Scientist: The target is the CinA C-terminal domain-containing protein from Streptomyces.

Target sequence: MPAPSAGQFLQNALNRAGITSRSDGDGASSYIAIPVGAHGIIMVTGMTGRAKENETDYRPIEHQGWGAVYYPDTKADDGDFTEFYRSTTPDLAQDTARVVKAVQDVIAQRSAS

Starting minibinder: QRKYTKKEARRMIKDYEEERKRTQKLLRYFRNLGEPKSEGEAEFIRSMKEVLRKILFRLALQISSKRFFLEQ

A model of the two together, with the target as the first chain:
Amino acid sequence: MPAPSAGQFLQNALNRAGITSRSDGDGASSYIAIPVGAHGIIMVTGMTGRAKENETDYRPIEHQGWGAVYYPDTKADDGDFTEFYRSTTPDLAQDTARVVKAVQDVIAQRSAS
Amino acid sequence: QRKYTKKEARRMIKDYEEERKRTQKLLRYFRNLGEPKSEGEAEFIRSMKEVLRKILFRLALQISSKRFFLEQ
């Protein structure tokens, strides 16, 4: 079995928090996608100016930070995104707990409106 | 070891924002196109919209990380 990636570590933490996610991306990026309501999406990815920027399929020991953005309406032509979490730390477990909390806060604030 | 300089990051953000605008314009074109004339056209339009949205998602991440780098 191949060793789990930092992205898989994050997905496990999201799942334990009751949050559905999938791994997604293209040739230039990878991210963990979290559907929010009918048309929204949160995306979490590696966030540094280093080799693992905008990637999730890397070894946990290589972790240097998460970044997270929220796109509230993917169907809107002129939709915009909000940057709500950014970190620089090699501590994957702590960083993941913090970004999961930030994700929970975004989901909760959307529901409270 | 850095992938790029702050000067390069500013240029990348500018280029990504331009690509984002072009992508949004194409997405508007397809959304305003009216009823498809065939099942083949309907499938093509759905596929194109999906590709264009994924480009916007990638661009959001690219812009966000370069902005963060500039703030460091």

Colleague: All the structures and effects here are predicted by computation, and none has been measured in an experiment.

Scientist: What happens with Q24K and F68K in the binder?

Colleague: Q24, in helix 1, hydrogen-bonds to the backbone of target G79, while F68, in helix 2, rests against target M47, R86, S87 and T88. Predicted affinity falls sharply, and no reliable binding arrangement emerges. Losing the broad aromatic contact is a plausible cause, though this pair cannot separate the changes.

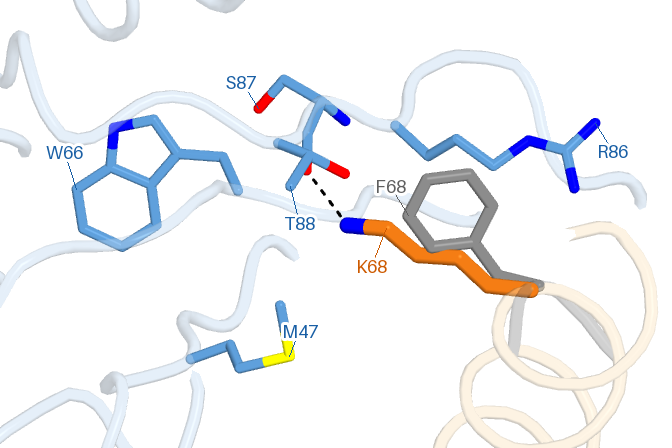
F68K in the binder, with the old side chain gray, the new one orange, and target M47, W66, R86, S87 and T88 blue. The close-ups each come from a single predicted structure, whose polar contacts are dashed; the discussion ignores those that don't recur across predictions.

Scientist: What about F30Y?

Colleague: F30, in helix 1, makes no lasting contact with the target. The modelled interaction gets stronger, so this variant becomes the template, the design that further changes build on. The tyrosine has no consistent target partner either, so the contacts leave the gain unexplained.

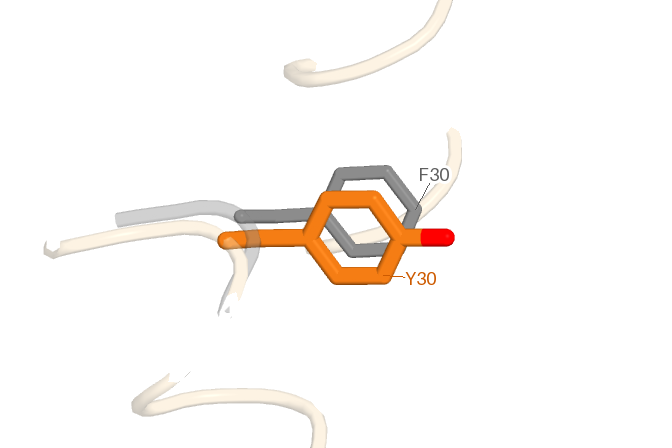
The binder's F30Y change, with no target residue near enough to be drawn.

Scientist: And K49L together with L56I?

Colleague: Both are in helix 2, where K49 has no regular target partner and L56 only grazes target Y71. The pair is predicted to be neutral, and the template stays. I56 settles against Y71, but binder R53 loses its hydrogen bond to the backbone of target T74, so the effects may cancel.

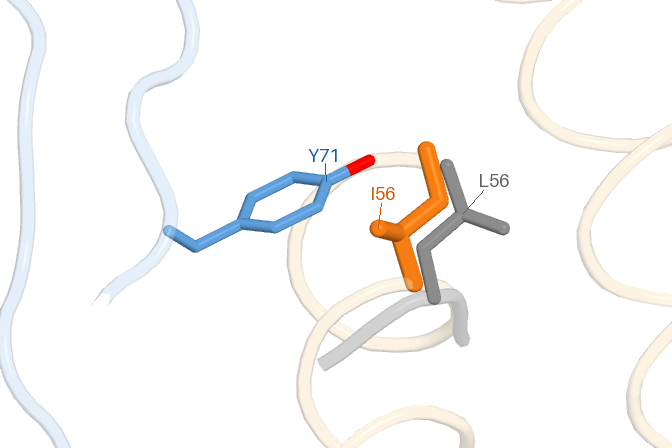
Binder change L56I beside target Y71.

Scientist: How does a variant with R31V and A60W fare?

Colleague: R31, in helix 1, forms a salt bridge with target D77, and A60, in helix 2, sits against target F81. The modelled interaction gets much weaker, with no dependable placement of the binder. Tryptophan may be too large for the space alanine occupies, and valine cannot keep the salt bridge; either could be responsible.

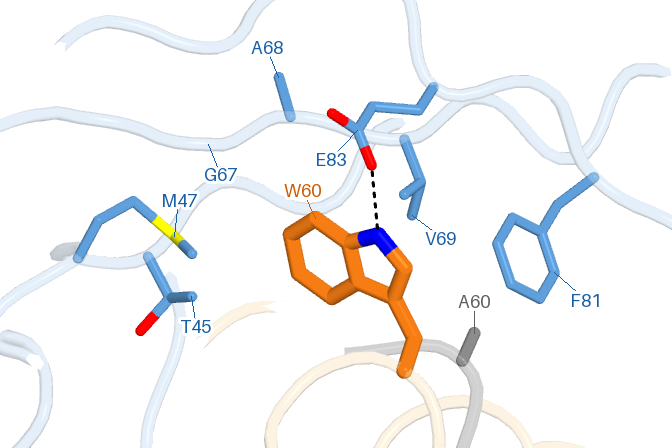
Binder change A60W among target T45, M47, V69, F81 and E83.

Scientist: Suppose A60F is paired with F68S.

Colleague: In the template, A60 touches target F81, and F68 covers target M47, T48 and R86 through T88. This is predicted to be strongly deleterious. The complex becomes too uncertain to read contacts from. Crowding at position 60, lost packing at 68, or both could account for it.

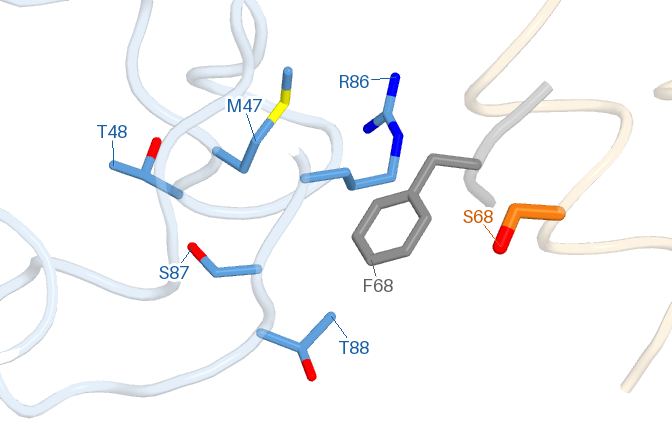
Binder change F68S with target M47, T48, R86, S87 and T88.

Scientist: What do R31K and F68D do?

Colleague: R31 pairs with target D77, and F68 lies on the target patch around M47 and R86. Predicted affinity drops steeply, leaving no convincing bound structure. Lysine preserves the positive charge, so the likelier cause is the swap of a large hydrophobic ring for a small acid.

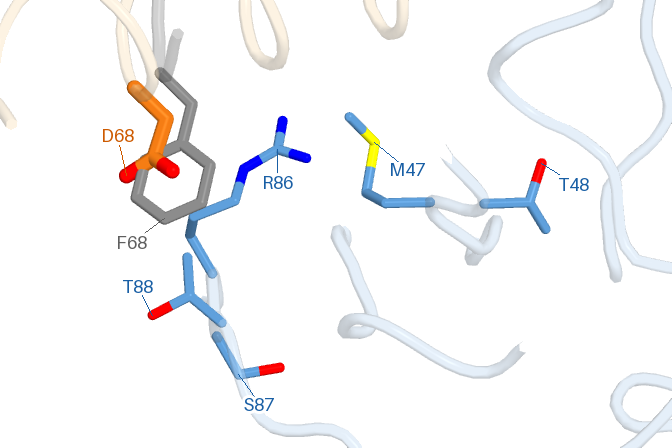
Binder change F68D facing target M47, T48 and R86 through T88.

Scientist: How about K54I with Q72E?

Colleague: K54, in helix 2, makes a salt bridge to target D24, while Q72, at the binder's end, brushes target T88. The modelled interaction weakens greatly, and the binder's position is unresolved. Both changes make the binder less positive, which may suit this acidic surface poorly. The lost bridge is a suspect, but it is not isolated.

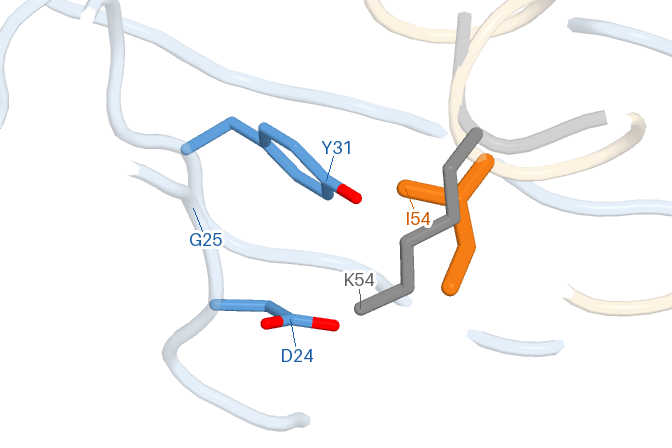
Binder change K54I near target D24, G25 and Y31.

Scientist: What comes of K49I and F57L?

Colleague: K49 has no stable target contact, whereas F57, in helix 2, lies against target I41, M43, Y71 and T74. Predicted affinity rises, and both changes enter the template. L57 retains I41, M43 and Y71. Binder A60 now reaches target Y71 and binder L61 reaches target M43, although binder R31 loses its bridge to target D77. Leucine might let the helix seat differently, but I49, despite making no lasting contact, could also be responsible.

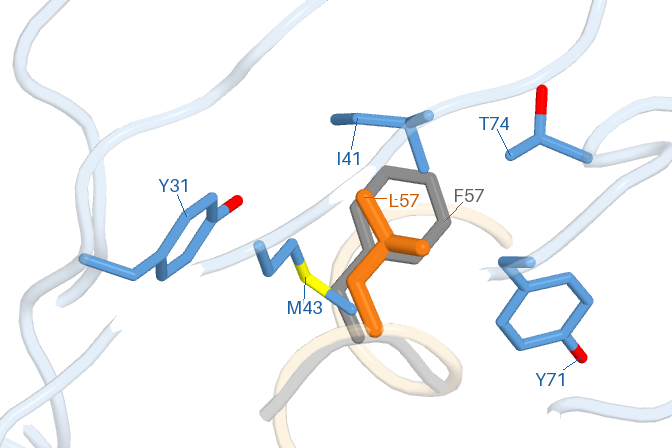
Binder change F57L with target Y31, I41, M43, Y71 and T74.

Scientist: And S38D combined with L57P?

Colleague: S38 is a loop residue without a regular target partner, and L57 rests on target I41, M43 and Y71. There is a large fall in predicted affinity. P57 holds only M43. Binder K3 gains a backbone hydrogen bond with target G49, but binder K54, R58 and S65 lose interactions with target D24, A28 and E53, respectively. Proline lacks the amide hydrogen a helix uses, so it probably distorts helix 2.

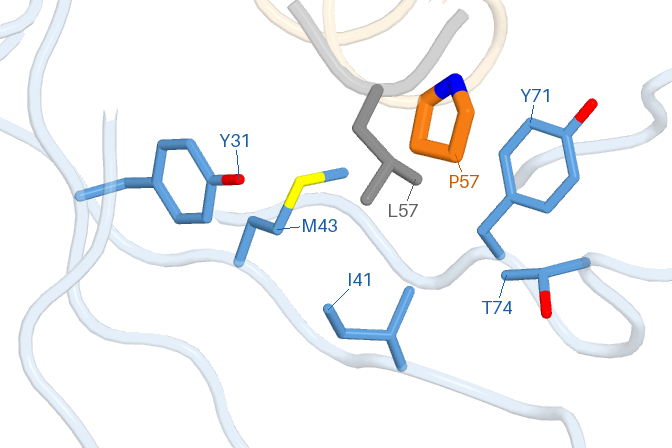
Binder change L57P beside target I41, M43 and Y71.

Scientist: What if L57F alone puts the phenylalanine back?

Colleague: L57 contacts target I41, M43 and Y71. Predicted affinity is essentially unchanged, so the template keeps leucine. F57 touches the same residues, while binder R53 leaves target T74 and binder A60 leaves Y71. Either hydrophobic side chain seems acceptable. That hints that K49I contributes to the earlier gain, for reasons the contacts do not reveal.

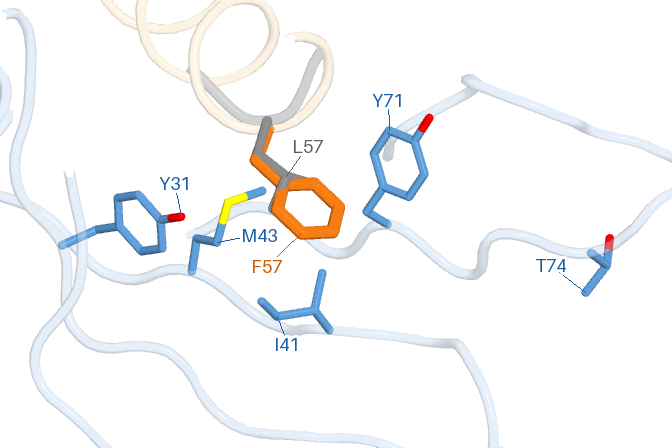
Binder change L57F among target Y31, I41, M43, Y71 and T74.

Scientist: What does F68D do by itself?

Colleague: The ring spans target M47, R86, S87 and T88. Its replacement is predicted to be highly deleterious. D68 touches only R86, and binder S64 loses its hydrogen bond to target E83. Even with an arginine nearby, a negative charge apparently cannot substitute for broad packing.

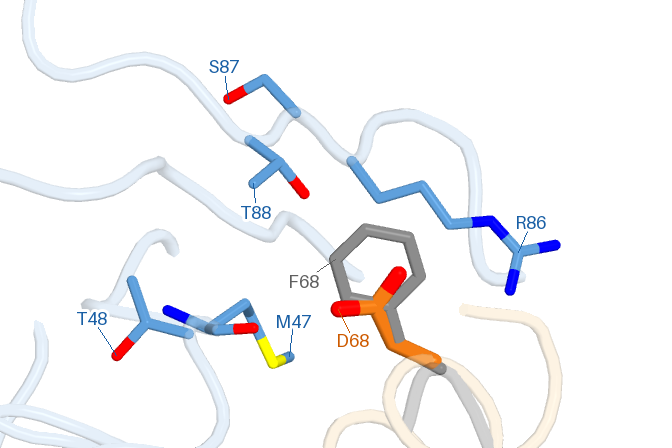
Binder change F68D near target M47, R86, S87 and T88.

Scientist: And R28H with F68T?

Colleague: R28, in helix 1, leans on target D77, and F68 occupies its target patch around M47 and R86. The modelled interaction becomes far weaker. H28 has no persistent contact, T68 keeps only R86, and binder Q24, R31 and R53 switch partners along the target loop from D73 to G79. Threonine is probably too small to replace the ring, though R28H may add to the loss.

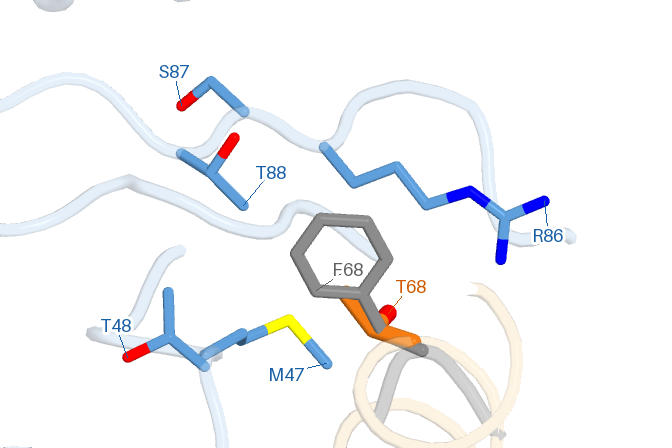
Binder change F68T with target M47, T48, R86, S87 and T88.

Scientist: What is predicted for L56Y and S64K?

Colleague: L56 rests on target Y71, while S64, in helix 2, sits against target E83 and hydrogen-bonds to it. Predicted affinity falls a long way, and no trustworthy complex forms. Both replacements are larger, so either might crowd the interface.

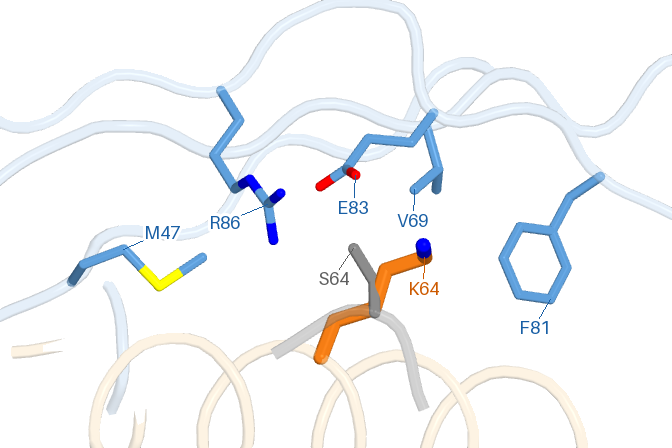
Binder change S64K among target M47, V69, F81, E83 and R86.

Scientist: How do L56N and L57F behave together?

Colleague: Both leucines touch target Y71, and L57 also meets target I41 and M43. The modelled interaction gets weaker. N56 hydrogen-bonds to Y71, F57 adds target T74, and binder R31 regains its bridge to target D77, but binder R53 and L61 lose their packing on T74 and M43, respectively. Since L57F alone is neutral, L56N is the likely cause: its hydrogen bond may not repay the lost hydrophobic contact.

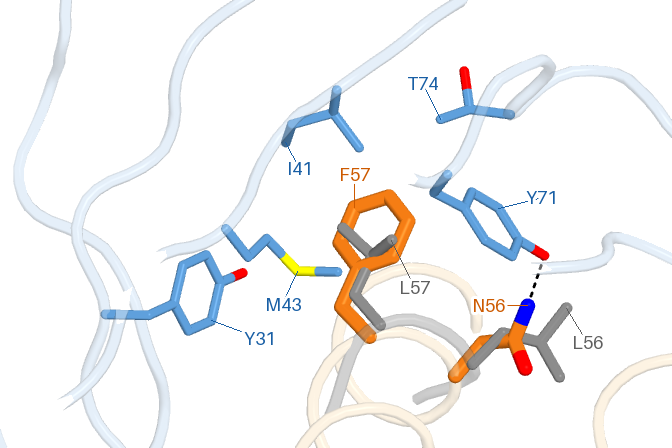
Binder changes L56N and L57F with target I41, M43, Y71 and T74.

Scientist: What about S64K alone?

Colleague: S64 lies against target E83, offering a hydrogen bond. The change is predicted to be severely deleterious, with no well-defined bound position. Lysine beside glutamate sounds attractive, but there is probably too little room for its long side chain. This change would suffice to explain the earlier result with L56Y.

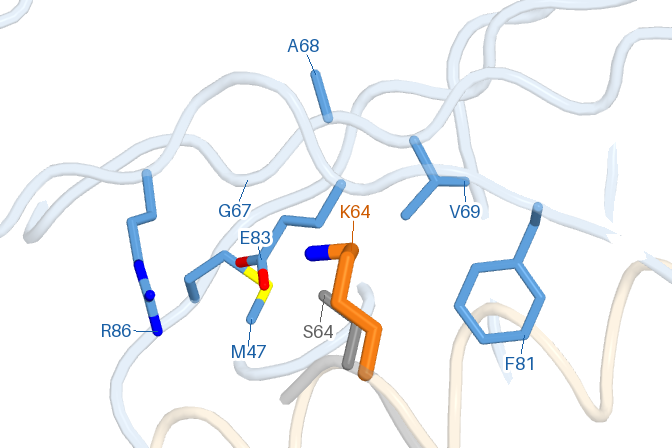
Binder change S64K near target M47, G67, A68, V69, F81, E83 and R86.

Scientist: And its neighbour, S65N?

Colleague: S65 hydrogen-bonds to target E53 and N54. The modelled interaction stays about as strong, and the template keeps serine. N65 preserves those bonds and adds another to target R86. However, binder S64 loses its hydrogen bond and binder R67 its salt bridge to target E83, and binder F68 leaves target M47, which may offset the addition.

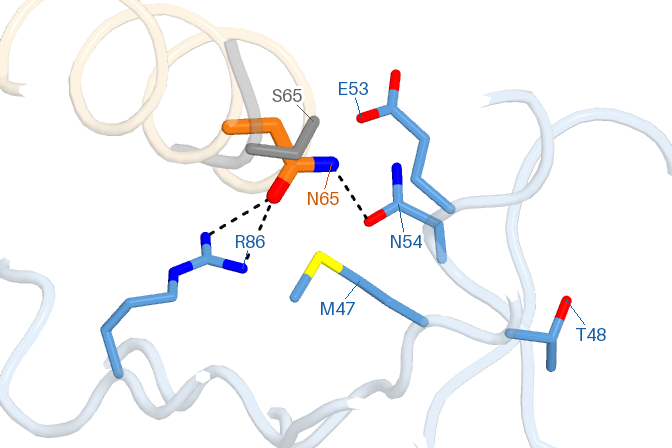
Binder change S65N beside target E53, N54 and R86.

Scientist: What happens with F69P?

Colleague: F69 sits late in helix 2 without a consistent target contact. Predicted affinity falls heavily. P69 just skims target E53, and although binder R31 regains its bridge to target D77, binder Y4 and Q24 lose their hydrogen bonds to target E53 and G79, respectively. Proline may disturb the helix beside F68 and shift the whole binder.

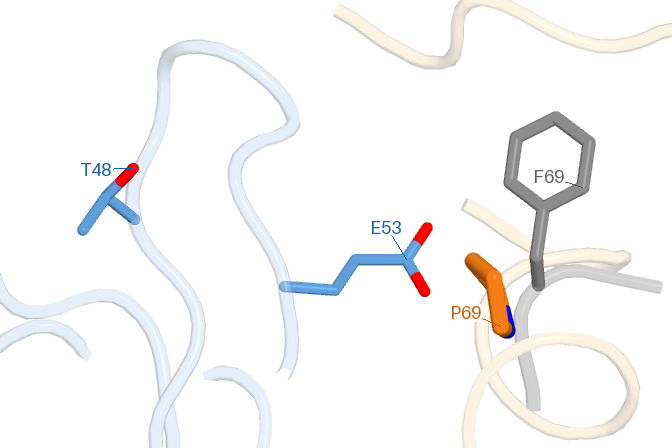
Binder change F69P with target T48 and E53.

Scientist: How does F68I compare with the template?

Colleague: F68 reaches across target M47, R86, S87 and T88. Isoleucine is predicted to be deleterious, though less so than aspartate. It retains only R86, while binder Q24 and R28 move to target D78 and binder R31 pairs with target D73. Hydrophobicity seems to help, but a short branched side chain probably lacks the reach of a flat ring.

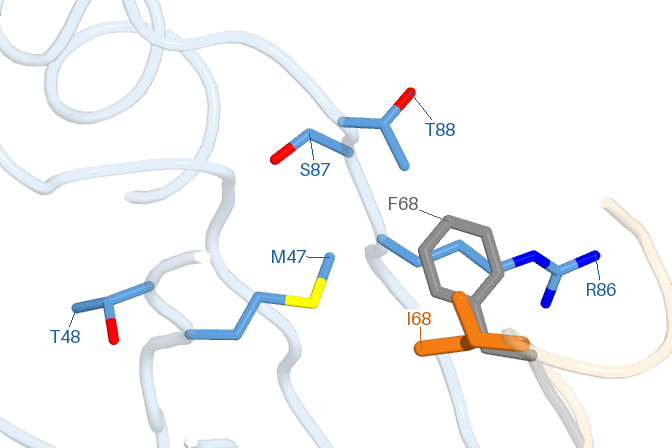
Binder change F68I facing target M47, T48, R86, S87 and T88.

Scientist: What about R20N and Q24Y?

Colleague: Both original residues, in helix 1, hydrogen-bond to the backbone of target G79. R20 also bridges to target D80 and rests on target F81. Predicted affinity rises, making this variant the template. N20 has no lasting contact, while Y24 lies along target D77, D78 and G79. Binder R31 and R53 gain salt bridges to target D73, and R53 bonds to the backbone of target H39, as binder R28 and R31 release target D77 and K75, respectively. Aromatic packing and the rearranged charges may outweigh the losses, but neither change can be credited alone.

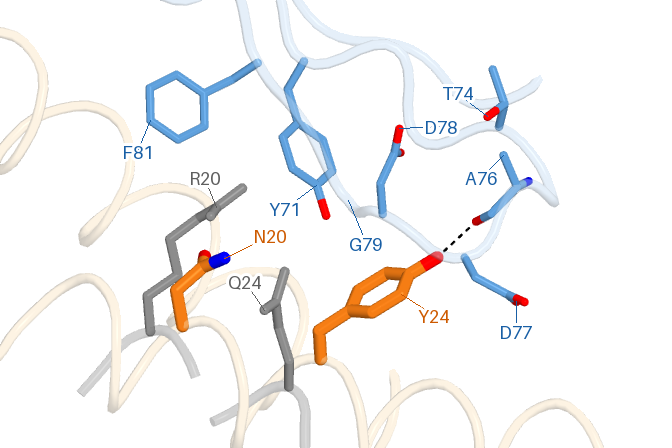
Binder changes R20N and Q24Y with target D77, D78, G79 and F81.

Scientist: Which design comes out best overall?

Colleague: That variant, which carries R20N, Q24Y, F30Y, K49I and F57L. Its predicted affinity is far above the starting design's, and its interface is modelled with confidence.

Final sequence: QRKYTKKEARRMIKDYEEENKRTYKLLRYYRNLGEPKSEGEAEFIRSMIEVLRKILLRLALQISSKRFFLEQ

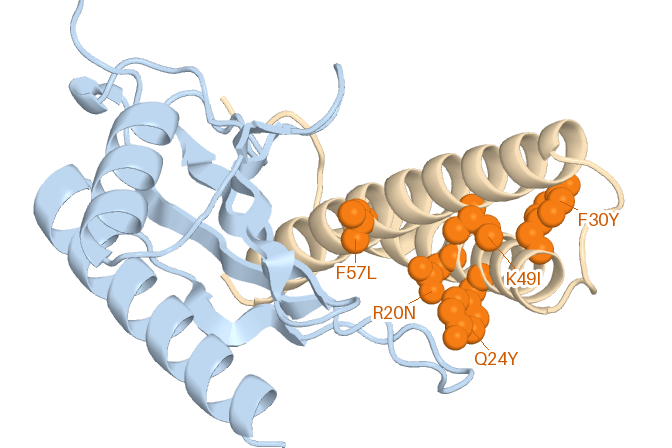
The whole final complex, with the target pale blue, the binder pale orange, and side chains that differ from the start as orange spheres.

Scientist: So what does this target want from a binder?

Colleague: The predictions favor an intact helix 2 with a hydrophobic face. Binder position 68 does best with phenylalanine over target M47, R86 and T88. Position 57 accepts leucine or phenylalanine against target I41, M43 and Y71, and position 56 appears to prefer a nonpolar side chain beside Y71. Binder L61 and I63 extend this face, though neither is varied. Small residues seem to suit position 64 and, less certainly because its changes come in pairs, position 60.

Around that core, the favored design sets binder R31 and R53 against target D73, binder R58 against target D26, and binder K66 against target E53. Serine or asparagine at 65 supplies hydrogen bonds to target E53 and N54. The predictions also favor binder Y24 on the target's acidic loop, in combination with N20, and support keeping Y30 and probably I49, neither of which has a steady target partner.

They disfavor proline in helix 2, lysine at 64, and smaller or charged replacements for F68. Paired changes also caution against bulk at 60 and against giving up the binder's K54.